# Designing a minibinder against a DUF4277 domain

The binder covered a surface of the DUF4277 domain-containing protein from *Sulfobacillus thermosulfidooxidans* made up of an extended segment near the N-terminus and an adjoining helical face, largely nonpolar with acidic edges. All structures and binding effects described here were computed, not measured.

Target sequence: MNTPMPTPLVVGAGPVIRALCEEIGLVEAVNQTVAWDAQRCHLSPGERIFALIVNLLTARQPLYRVHAQFQLTDVPLLLGSGRTAADFTDDALGRALDKVAAAGGATVFSAVATRALLHDHY

Starting binder, 68 residues: MSRKERIIKRVRKTLKEHIKRHPDKKLAGEFIPLNGKVKVFDPILDPDFTGSNEEIIEKYIKYVEEFL

Computed backbone of the complex, before any changes:
């Protein structure tokens, strides 16, 4: 007996990672710490760093493969509505990392950690 | 509302939007763990599971609650 199998819609840890980052305000913390020009960027550096964090914690691809990996994933599920893999090219991700390095990794980490701690108290 | 409850609400909303975008598909899940702990959730590999997408979402939520 052949019953049609429904096509699977695979979901990993991405929704949890997204929810945690949104709850602590990760994108906002990064954007407030690094220098960037909102008029010249379709996506902020924080949004690009968020995509790298999702990759690190789910697909675990090295930076040069992240764009290709996102072409195989459901980007709206993981990163939000209105986003596509084209928003996360290797060049765009590298520029976001350059902005973090220019601001200082410890400074960026401190901003994110402080925001997470303040939200945790109440 | 607690932080845990807010996170759960965000996850549930995200999953409901996801199944809405894909009405002909059956929700399935597999986790790759954070920081070295592996946890797999895959209702396709559970042959006794016959639940709806809504039931799968609530199973996912229970799993997330244990993780948090």
């Amino acid at each position: 007996m052949n019953t049609p199998m429904p096509t699977p819609l695979v979901v990993g840890a991405g929704p949890v990672i997204r929810a945690l980052c949104e709850e602590i305000g990760l994108v906002e913390a990064v954007n407030q710490t690094v220098a960037w020009d909102a008029q010249r960027c379709h996506l902020s550096p924080g949004e690009r760093i968020f995509a790298l964090i999702v990759n690190l914690l789910t697909a675990r691809q090295p930076l040069y493969r992240v764009h290709a990996q996102f072409q195989l994933t459901d980007v709206p599920l993981l990163l939000g509505s209105g986003r596509t893999a084209a928003d996360f090219t290797d060049d765009a991700l590298g520029r976001a990392l350059d902005k973090v390095a220019a601001a200082g990794g410890a400074t960026v980490f401190s901003a994110v950690a402080t925001r997470a701690l303040l939200h945790d108290h109440y | 509302m607690s932080r845990k409850e807010r996170i759960i609400k965000r996850v549930r909303k995200t999953l409901k939007e996801h199944i809405k975008r894909h009405p002909d598909k059956k929700l399935a899940g597999e986790f790759i763990p954070l920081n070295g702990k592996v946890k797999v959730f895959d209702p396709i590999l559970d042959p006794d599971f016959t639940g709806s997408n809504e039931e799968i979402i609530e199973k996912y939520i229970k799993y997330v609650e244990e993780f948090l």

In the starting model, the binder's first helix lay across target P15, V16, A19 and L20, with arginines reaching target E22, E23, D74 and D120. Its first two strands formed backbone hydrogen bonds with the extended segment between target T7 and V11. Substitutions always refer to the binder, and each trial was compared with the template, the best design up to that point.

## Trial 1: V11D/E30Y

V11D/E30Y was predicted to diminish binding severely, and no reliable complex emerged. Binder V11, in the first helix, had rested against target P15 and V16, while E30, in the second strand, had hydrogen-bonded to target V11 through its backbone. Burying a charged aspartate in a nonpolar patch is a likely cause, although E30Y may have contributed. Both substitutions were discarded.

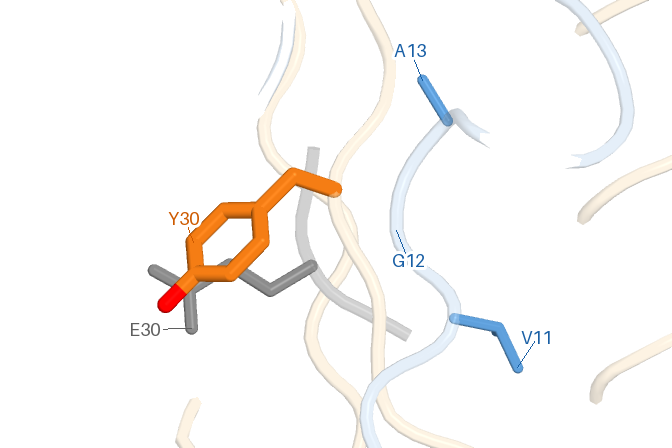
E30Y is shown near target V11, G12 and A13, with the old side chain gray, the new one orange and target residues blue. Here and below, any dashes link polar atoms that lie close in one sampled model; the discussion ignores those that don't recur across predictions.

## Trial 2: K26L/L27R

With K26L/L27R, in the first strand, predicted binding was essentially unchanged. L26 touched target V11 but gave up the lysine's backbone bonds to target T7 and L9. R27 met target P8 and bonded to the backbone of target V11, while binder A28 lost its backbone bonds. One strand pairing seemed to have been traded for a comparable one, and the template stayed.

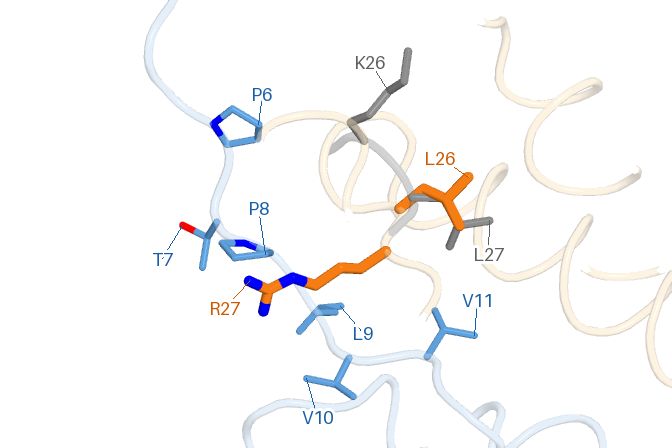
K26L/L27R is shown beside target P6 through V11.

## Trial 3: H18L/P43L

The H18L/P43L variant was predicted to bind better and became the template. In the first helix, L18 kept the histidine's contacts with target D74 and L77 and exchanged target L9 for V11, nonpolar company that plausibly suited leucine. In a loop, L43 grazed target V11, where proline had made no lasting contact; it also supplied a backbone NH that proline lacks. Either substitution could have accounted for the gain.

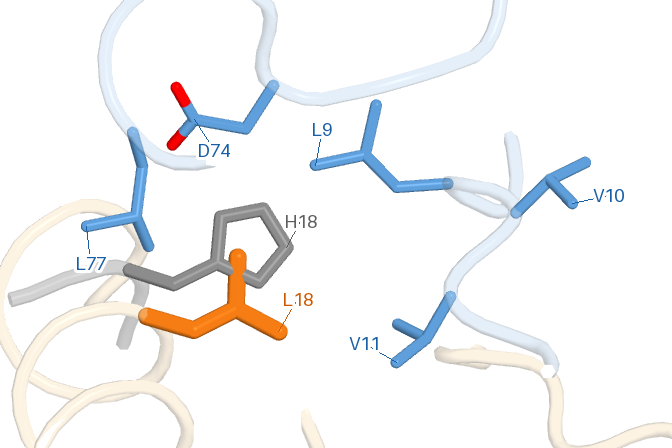
H18L is shown among target L9, V10, V11, D74 and L77.

## Trial 4: I44Y/K59L

I44Y/K59L was predicted to boost binding and was carried forward. In the fourth strand, Y44 lay against target P8, which isoleucine had only brushed; aromatic rings often stack well on proline. Position 59, in the second helix, stayed clear of the target, and its share of the effect was unknown. As modelled, the new template held the target's extended segment through the backbones of binder L43 and L45.

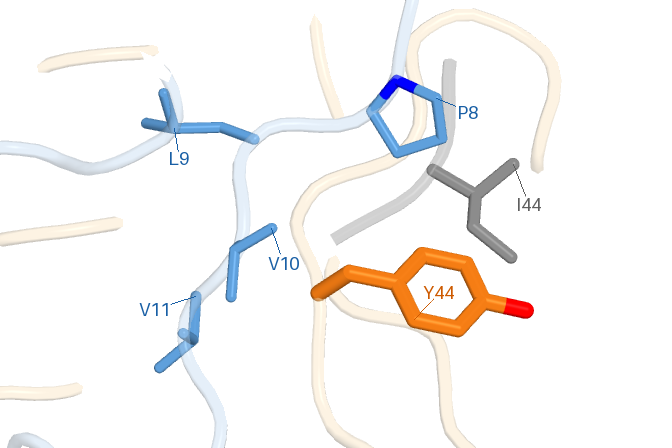
I44Y is shown near target P8 through V11, with the old binder overlaid on the new pose.

## Trial 5: I7A/L68N

Predicted binding fell sharply with I7A/L68N, which was set aside. Binder I7, in the first helix, had fitted against target L20 and E23, and alanine could scarcely reach them. At the C-terminus, N68 lost the leucine's faint contact with target L20, and binder R3 also lost its salt bridge to target E23. The loss of nonpolar bulk around target L20 was a plausible explanation.

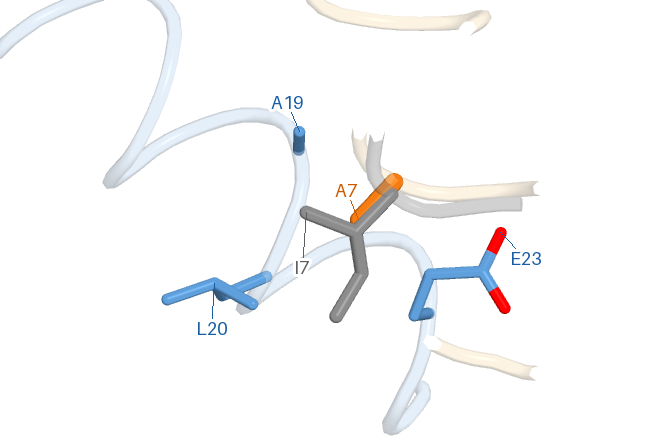
I7A is shown facing target A19, L20 and E23.

## Trial 6: F41P/D42N/Y44R

F41P/D42N/Y44R was predicted to bind worse and was not kept. P41, in the third strand, gained contact with target A13, the loop residue N42 skimmed target G12, and R44 still lay against target P8. However, binder Y60 lost its hydrogen bond to the backbone of target G12. Proline may have distorted the strand, but the substitutions were not tested separately.

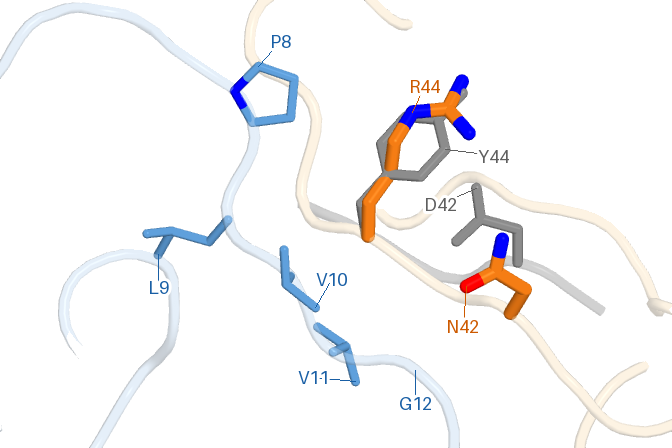
Y44R and D42N are shown along target P8 through G12.

## Trial 7: L43E/L68M

L43E/L68M was predicted to diminish binding, so the template remained. Binder L43 had lain against target V11 and formed backbone hydrogen bonds with target V11 and G12. Glutamate kept none of this, binder L45 let go of target L9, and the binder settled differently. M68 lost only a marginal contact with target L20, so a charge beside the nonpolar segment seemed the likelier cause.

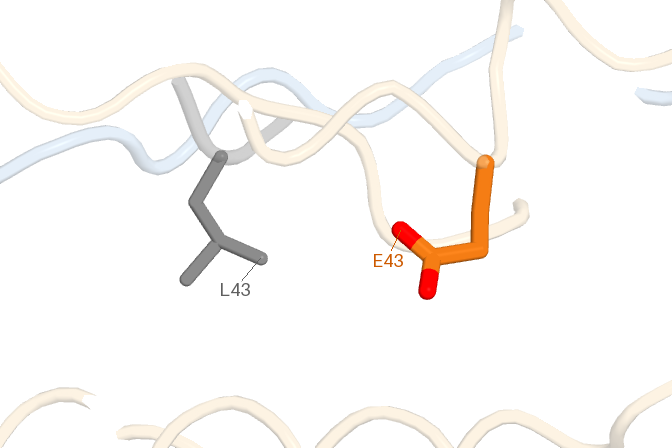
L43E is shown with the old binder overlaid on the new pose and no target residue near enough to draw.

## Trial 8: S2I/Y60W

The S2I/Y60W design was predicted to bind worse and was dropped. Binder Y60, in the second helix, had touched target V16 and hydrogen-bonded to the backbone of target G12. Tryptophan reached G12 but kept neither interaction, perhaps because it is larger and has no hydroxyl. Near the N-terminus, I2 lost the serine's light touch on target Y122.

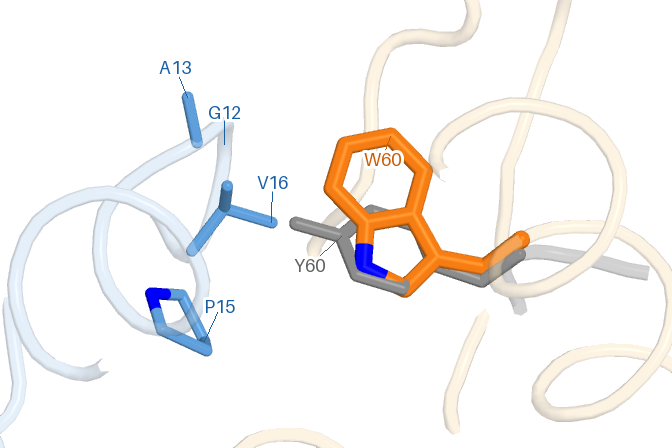
Y60W is shown near target G12, A13, P15 and V16.

## Trial 9: A28I/L43P/Y44E

A28I/L43P/Y44E was predicted to bind far worse and was rejected. Binder P43, E44 and L45 all lost hold of the extended segment, consistent with proline's inability to donate a backbone hydrogen bond. The binder moved, and I28, in the first strand, now met target P8 and paired with target L9 and V11. This resembled the starting arrangement and apparently did not compensate.

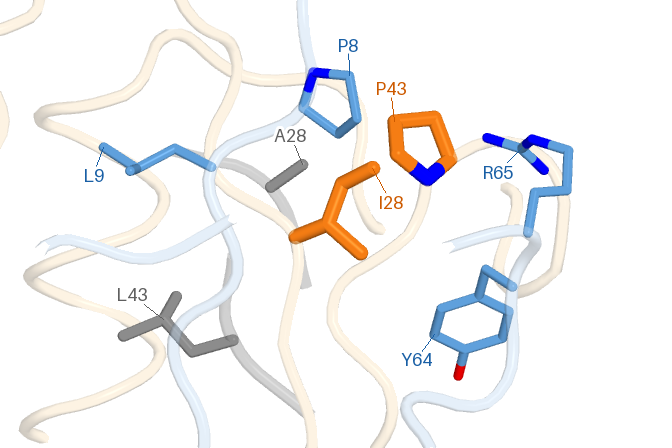
A28I and L43P are shown with target P8, L9, Y64 and R65, with the old binder overlaid on the new pose.

## Trial 10: V11I/T14E

V11I/T14E, in the first helix, was predicted to diminish binding and was not adopted. Binder I11 retained target P15 and V16 and added A19. E14 gave up the threonine's contact with target P15 and formed a salt bridge with target R18, but also approached the like charge of target E22. Repulsion, or crowding by isoleucine, may have outweighed the new contacts.

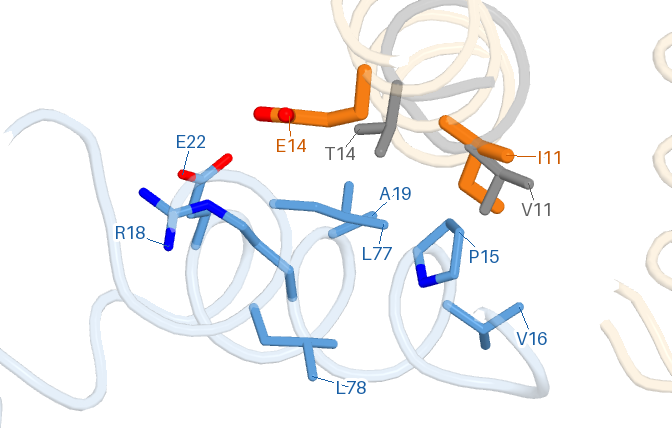
T14E and V11I are shown near target P15, V16, R18, A19, E22 and L77.

## Trial 11: R3S/L45Y

Binding was predicted to be worse with R3S/L45Y, leaving the template in place. Binder R3, early in the first helix, had touched target D120, formed a salt bridge with target E23 and hydrogen-bonded to the backbone of target A116. The short serine only brushed target H119. In the fourth strand, Y45 lost the leucine's grip on target L9 and V11, and the binder repositioned. Both losses could have mattered.

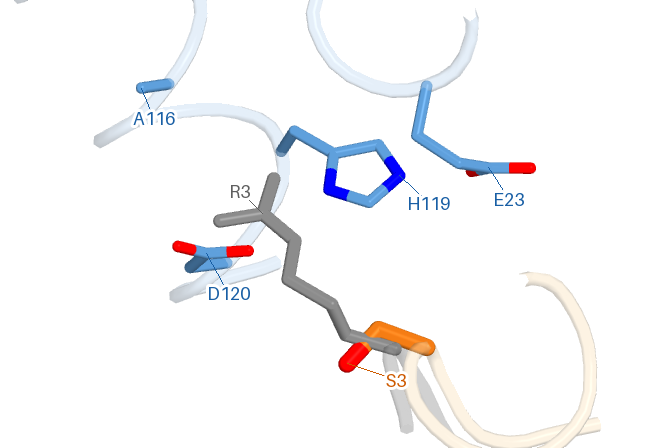
R3S is shown near target E23, A116, H119 and D120.

## Trial 12: R6K/R10F

R6K/R10F, in the first helix, left predicted binding about level, and the template was retained. K6 still touched target E23 but lost the salt bridge. F10 surrendered salt bridges to target E22 and E23 and lay against target R18, A19 and E22. Either these bridges contributed little, as is common for exposed ion pairs, or the ring's packing made up for them.

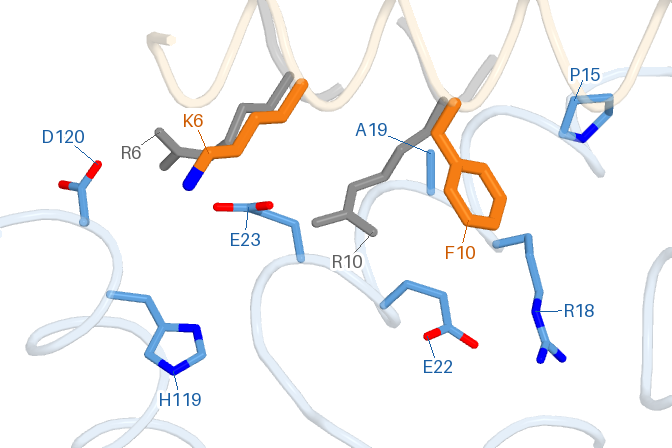
R10F and R6K are shown near target R18, A19, E22 and E23.

## Trial 13: I8V/L43P/Y44E

I8V/L43P/Y44E was predicted to diminish binding greatly and was discarded. Position 8, in the first helix, made no sustained target contact before or after. P43 again lost the backbone bonds to target V11 and G12, and E44 moved from target P8 to M5 as the binder shifted. The similarity to trial 9 implicated the shared L43P/Y44E pair, without separating its members.

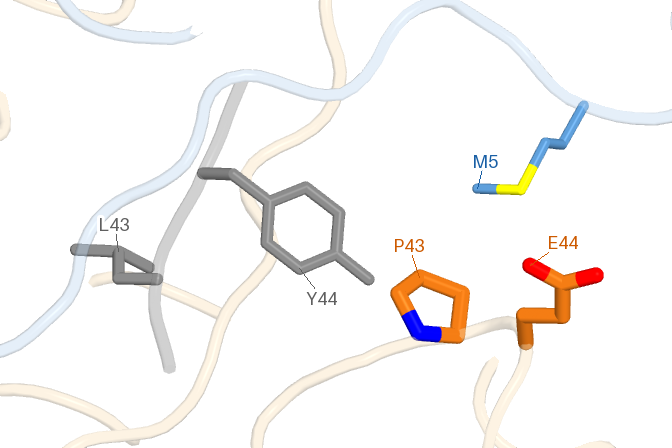
L43P and Y44E are shown with target M5, with the old binder overlaid on the new pose.

## Trial 14: I7T/L18Y

The I7T/L18Y variant, altered in the first helix, was predicted to bind much worse and was not kept. T7 retained target L20 but lost E23, and binder R3 lost its salt bridge to that same glutamate. Y18 kept the leucine's partners and added target L9. A smaller, more polar residue at position 7 may have loosened the helix, though tyrosine might also have fitted poorly.

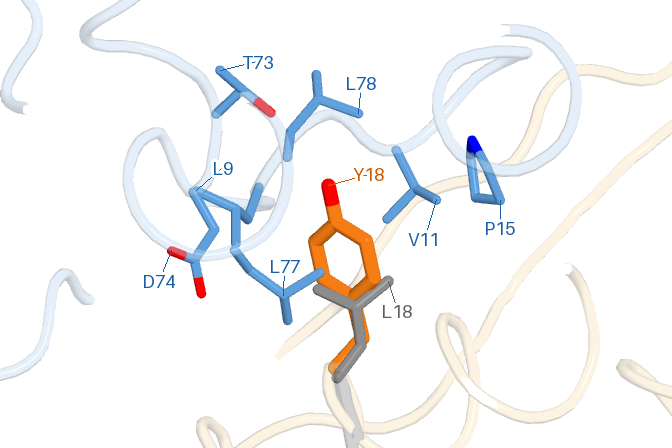
L18Y is shown among target L9, V11, D74 and L77.

## Trial 15: R6Q/I7A

R6Q/I7A was predicted to bind worse, and the template stood. Neutral Q6 could not form the arginine's salt bridge to target E23, and A7 lost contact with target L20. Since the bridge from position 6 had been lost without a net penalty in trial 12, the pattern pointed toward a need for nonpolar bulk at position 7.

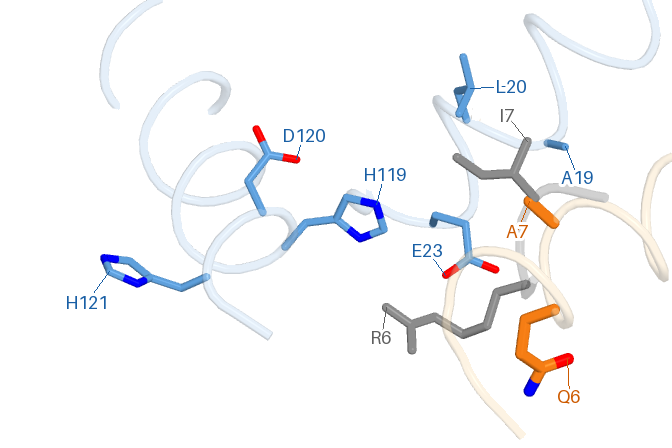
R6Q and I7A are shown near target A19, L20, E23 and D120.

## Trial 16: Y44W/L45E

A large drop in binding was predicted for Y44W/L45E, which was set aside. W44 preserved contact with target P8, but E45 lost the leucine's packing against target L9 and V11 and its backbone bond to L9. The binder shifted, and its L43 lost the backbone bond to target V11. Glutamate was probably ill suited to these nonpolar partners.

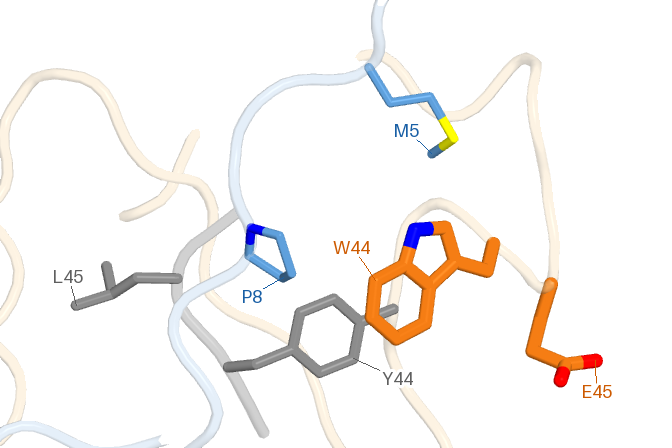
Y44W and L45E are shown with target M5 and P8, with the old binder overlaid on the new pose.

## Trial 17: R3M/L45T

R3M/L45T was predicted to bind far worse and was dropped. Uncharged M3 only grazed target E23 and D120, without the arginine's polar bonds. T45 disengaged from target L9 and V11, and the binder moved. Aromatic, acidic and small polar replacements for binder L45 had each accompanied a displaced binder, suggesting that leucine helped hold the strand in place.

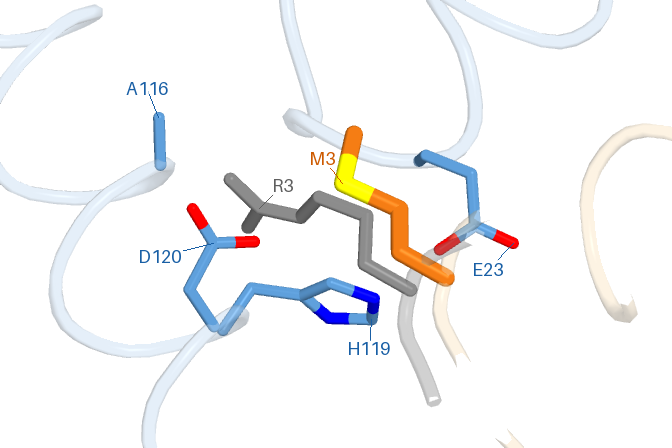
R3M is shown near target E23, A116, H119 and D120.

## Trial 18: E17Q/D42N/Y44R

E17Q/D42N/Y44R was predicted to boost binding and became the template. Q17, in the first helix, kept the glutamate's contact with target L77, N42 stayed off the target, and R44 lightly touched target P8, L9 and V11. These contacts did not explain the gain, though a more positive binder might suit the site's acidic edges. Trial 6 had shared D42N/Y44R, so its opposite outcome reflected the presence of F41P, the absence of E17Q, or both.

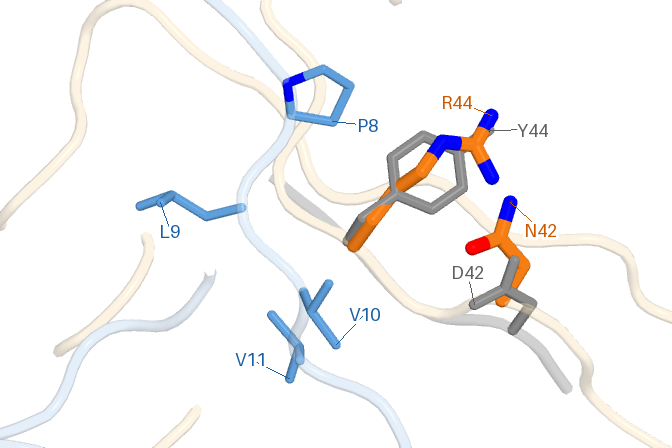
Y44R and D42N are shown beside target P8 through V11.

## Trial 19: I7H/V11Y/D46W

I7H/V11Y/D46W was predicted to diminish binding drastically, gave no dependable complex, and was rejected. Binder I7 and V11 had fitted against target L20 and E23, and P15 and V16, respectively; bulky rings in their place may have kept the helix from seating. D46, in the fourth strand, had only skimmed target P8, and the role of its replacement was unclear.

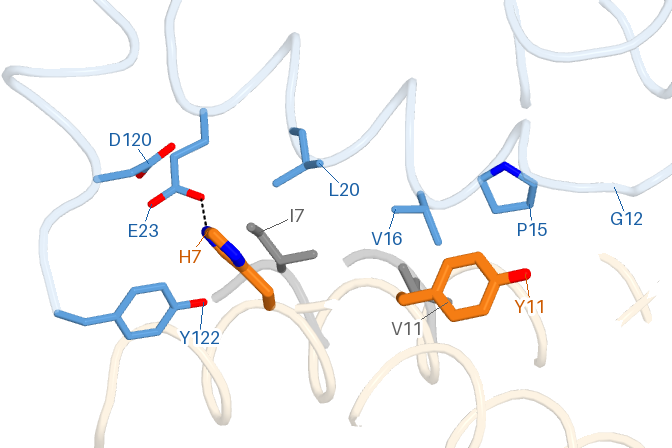
V11Y and I7H are shown near target P15, V16, L20 and E23.

## The best design and what the target favored

The best design came from trial 18 and carried E17Q/H18L/D42N/P43L/I44R/K59L. It was predicted to bind far better than the starting binder, with a confidently modelled interface.

Final sequence: MSRKERIIKRVRKTLKQLIKRHPDKKLAGEFIPLNGKVKVFNLRLDPDFTGSNEEIIELYIKYVEEFL

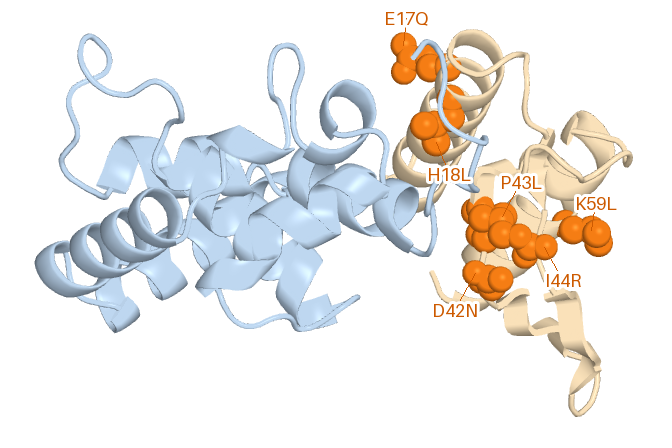
The final complex is shown with the target pale blue, the binder pale orange and side chains that differ from the start as orange spheres.

Because substitutions came in groups, preferences at individual positions remained inferences. Against the target's helical face, the predictions favored aliphatic residues of the right size: binder I7 against target L20, binder V11 against target P15 and V16, and binder L18 between target V11 and L77. They also favored keeping binder Y60, with its hydrogen bond to target G12.

Along the extended segment, the predictions favored leucines at binder positions 43 and 45, combining backbone hydrogen bonds with nonpolar contact to target L9 and V11. Position 44 accepted tyrosine or arginine. At the acidic edges, binder R3 appeared worth keeping and R21 paired with target D74, whereas R6 and R10 could be replaced together by lysine and phenylalanine.

The predictions argued against small or polar residues at binder position 7, charge or added bulk at 11, proline at 43, and glutamate at 14 or anywhere from 43 to 45.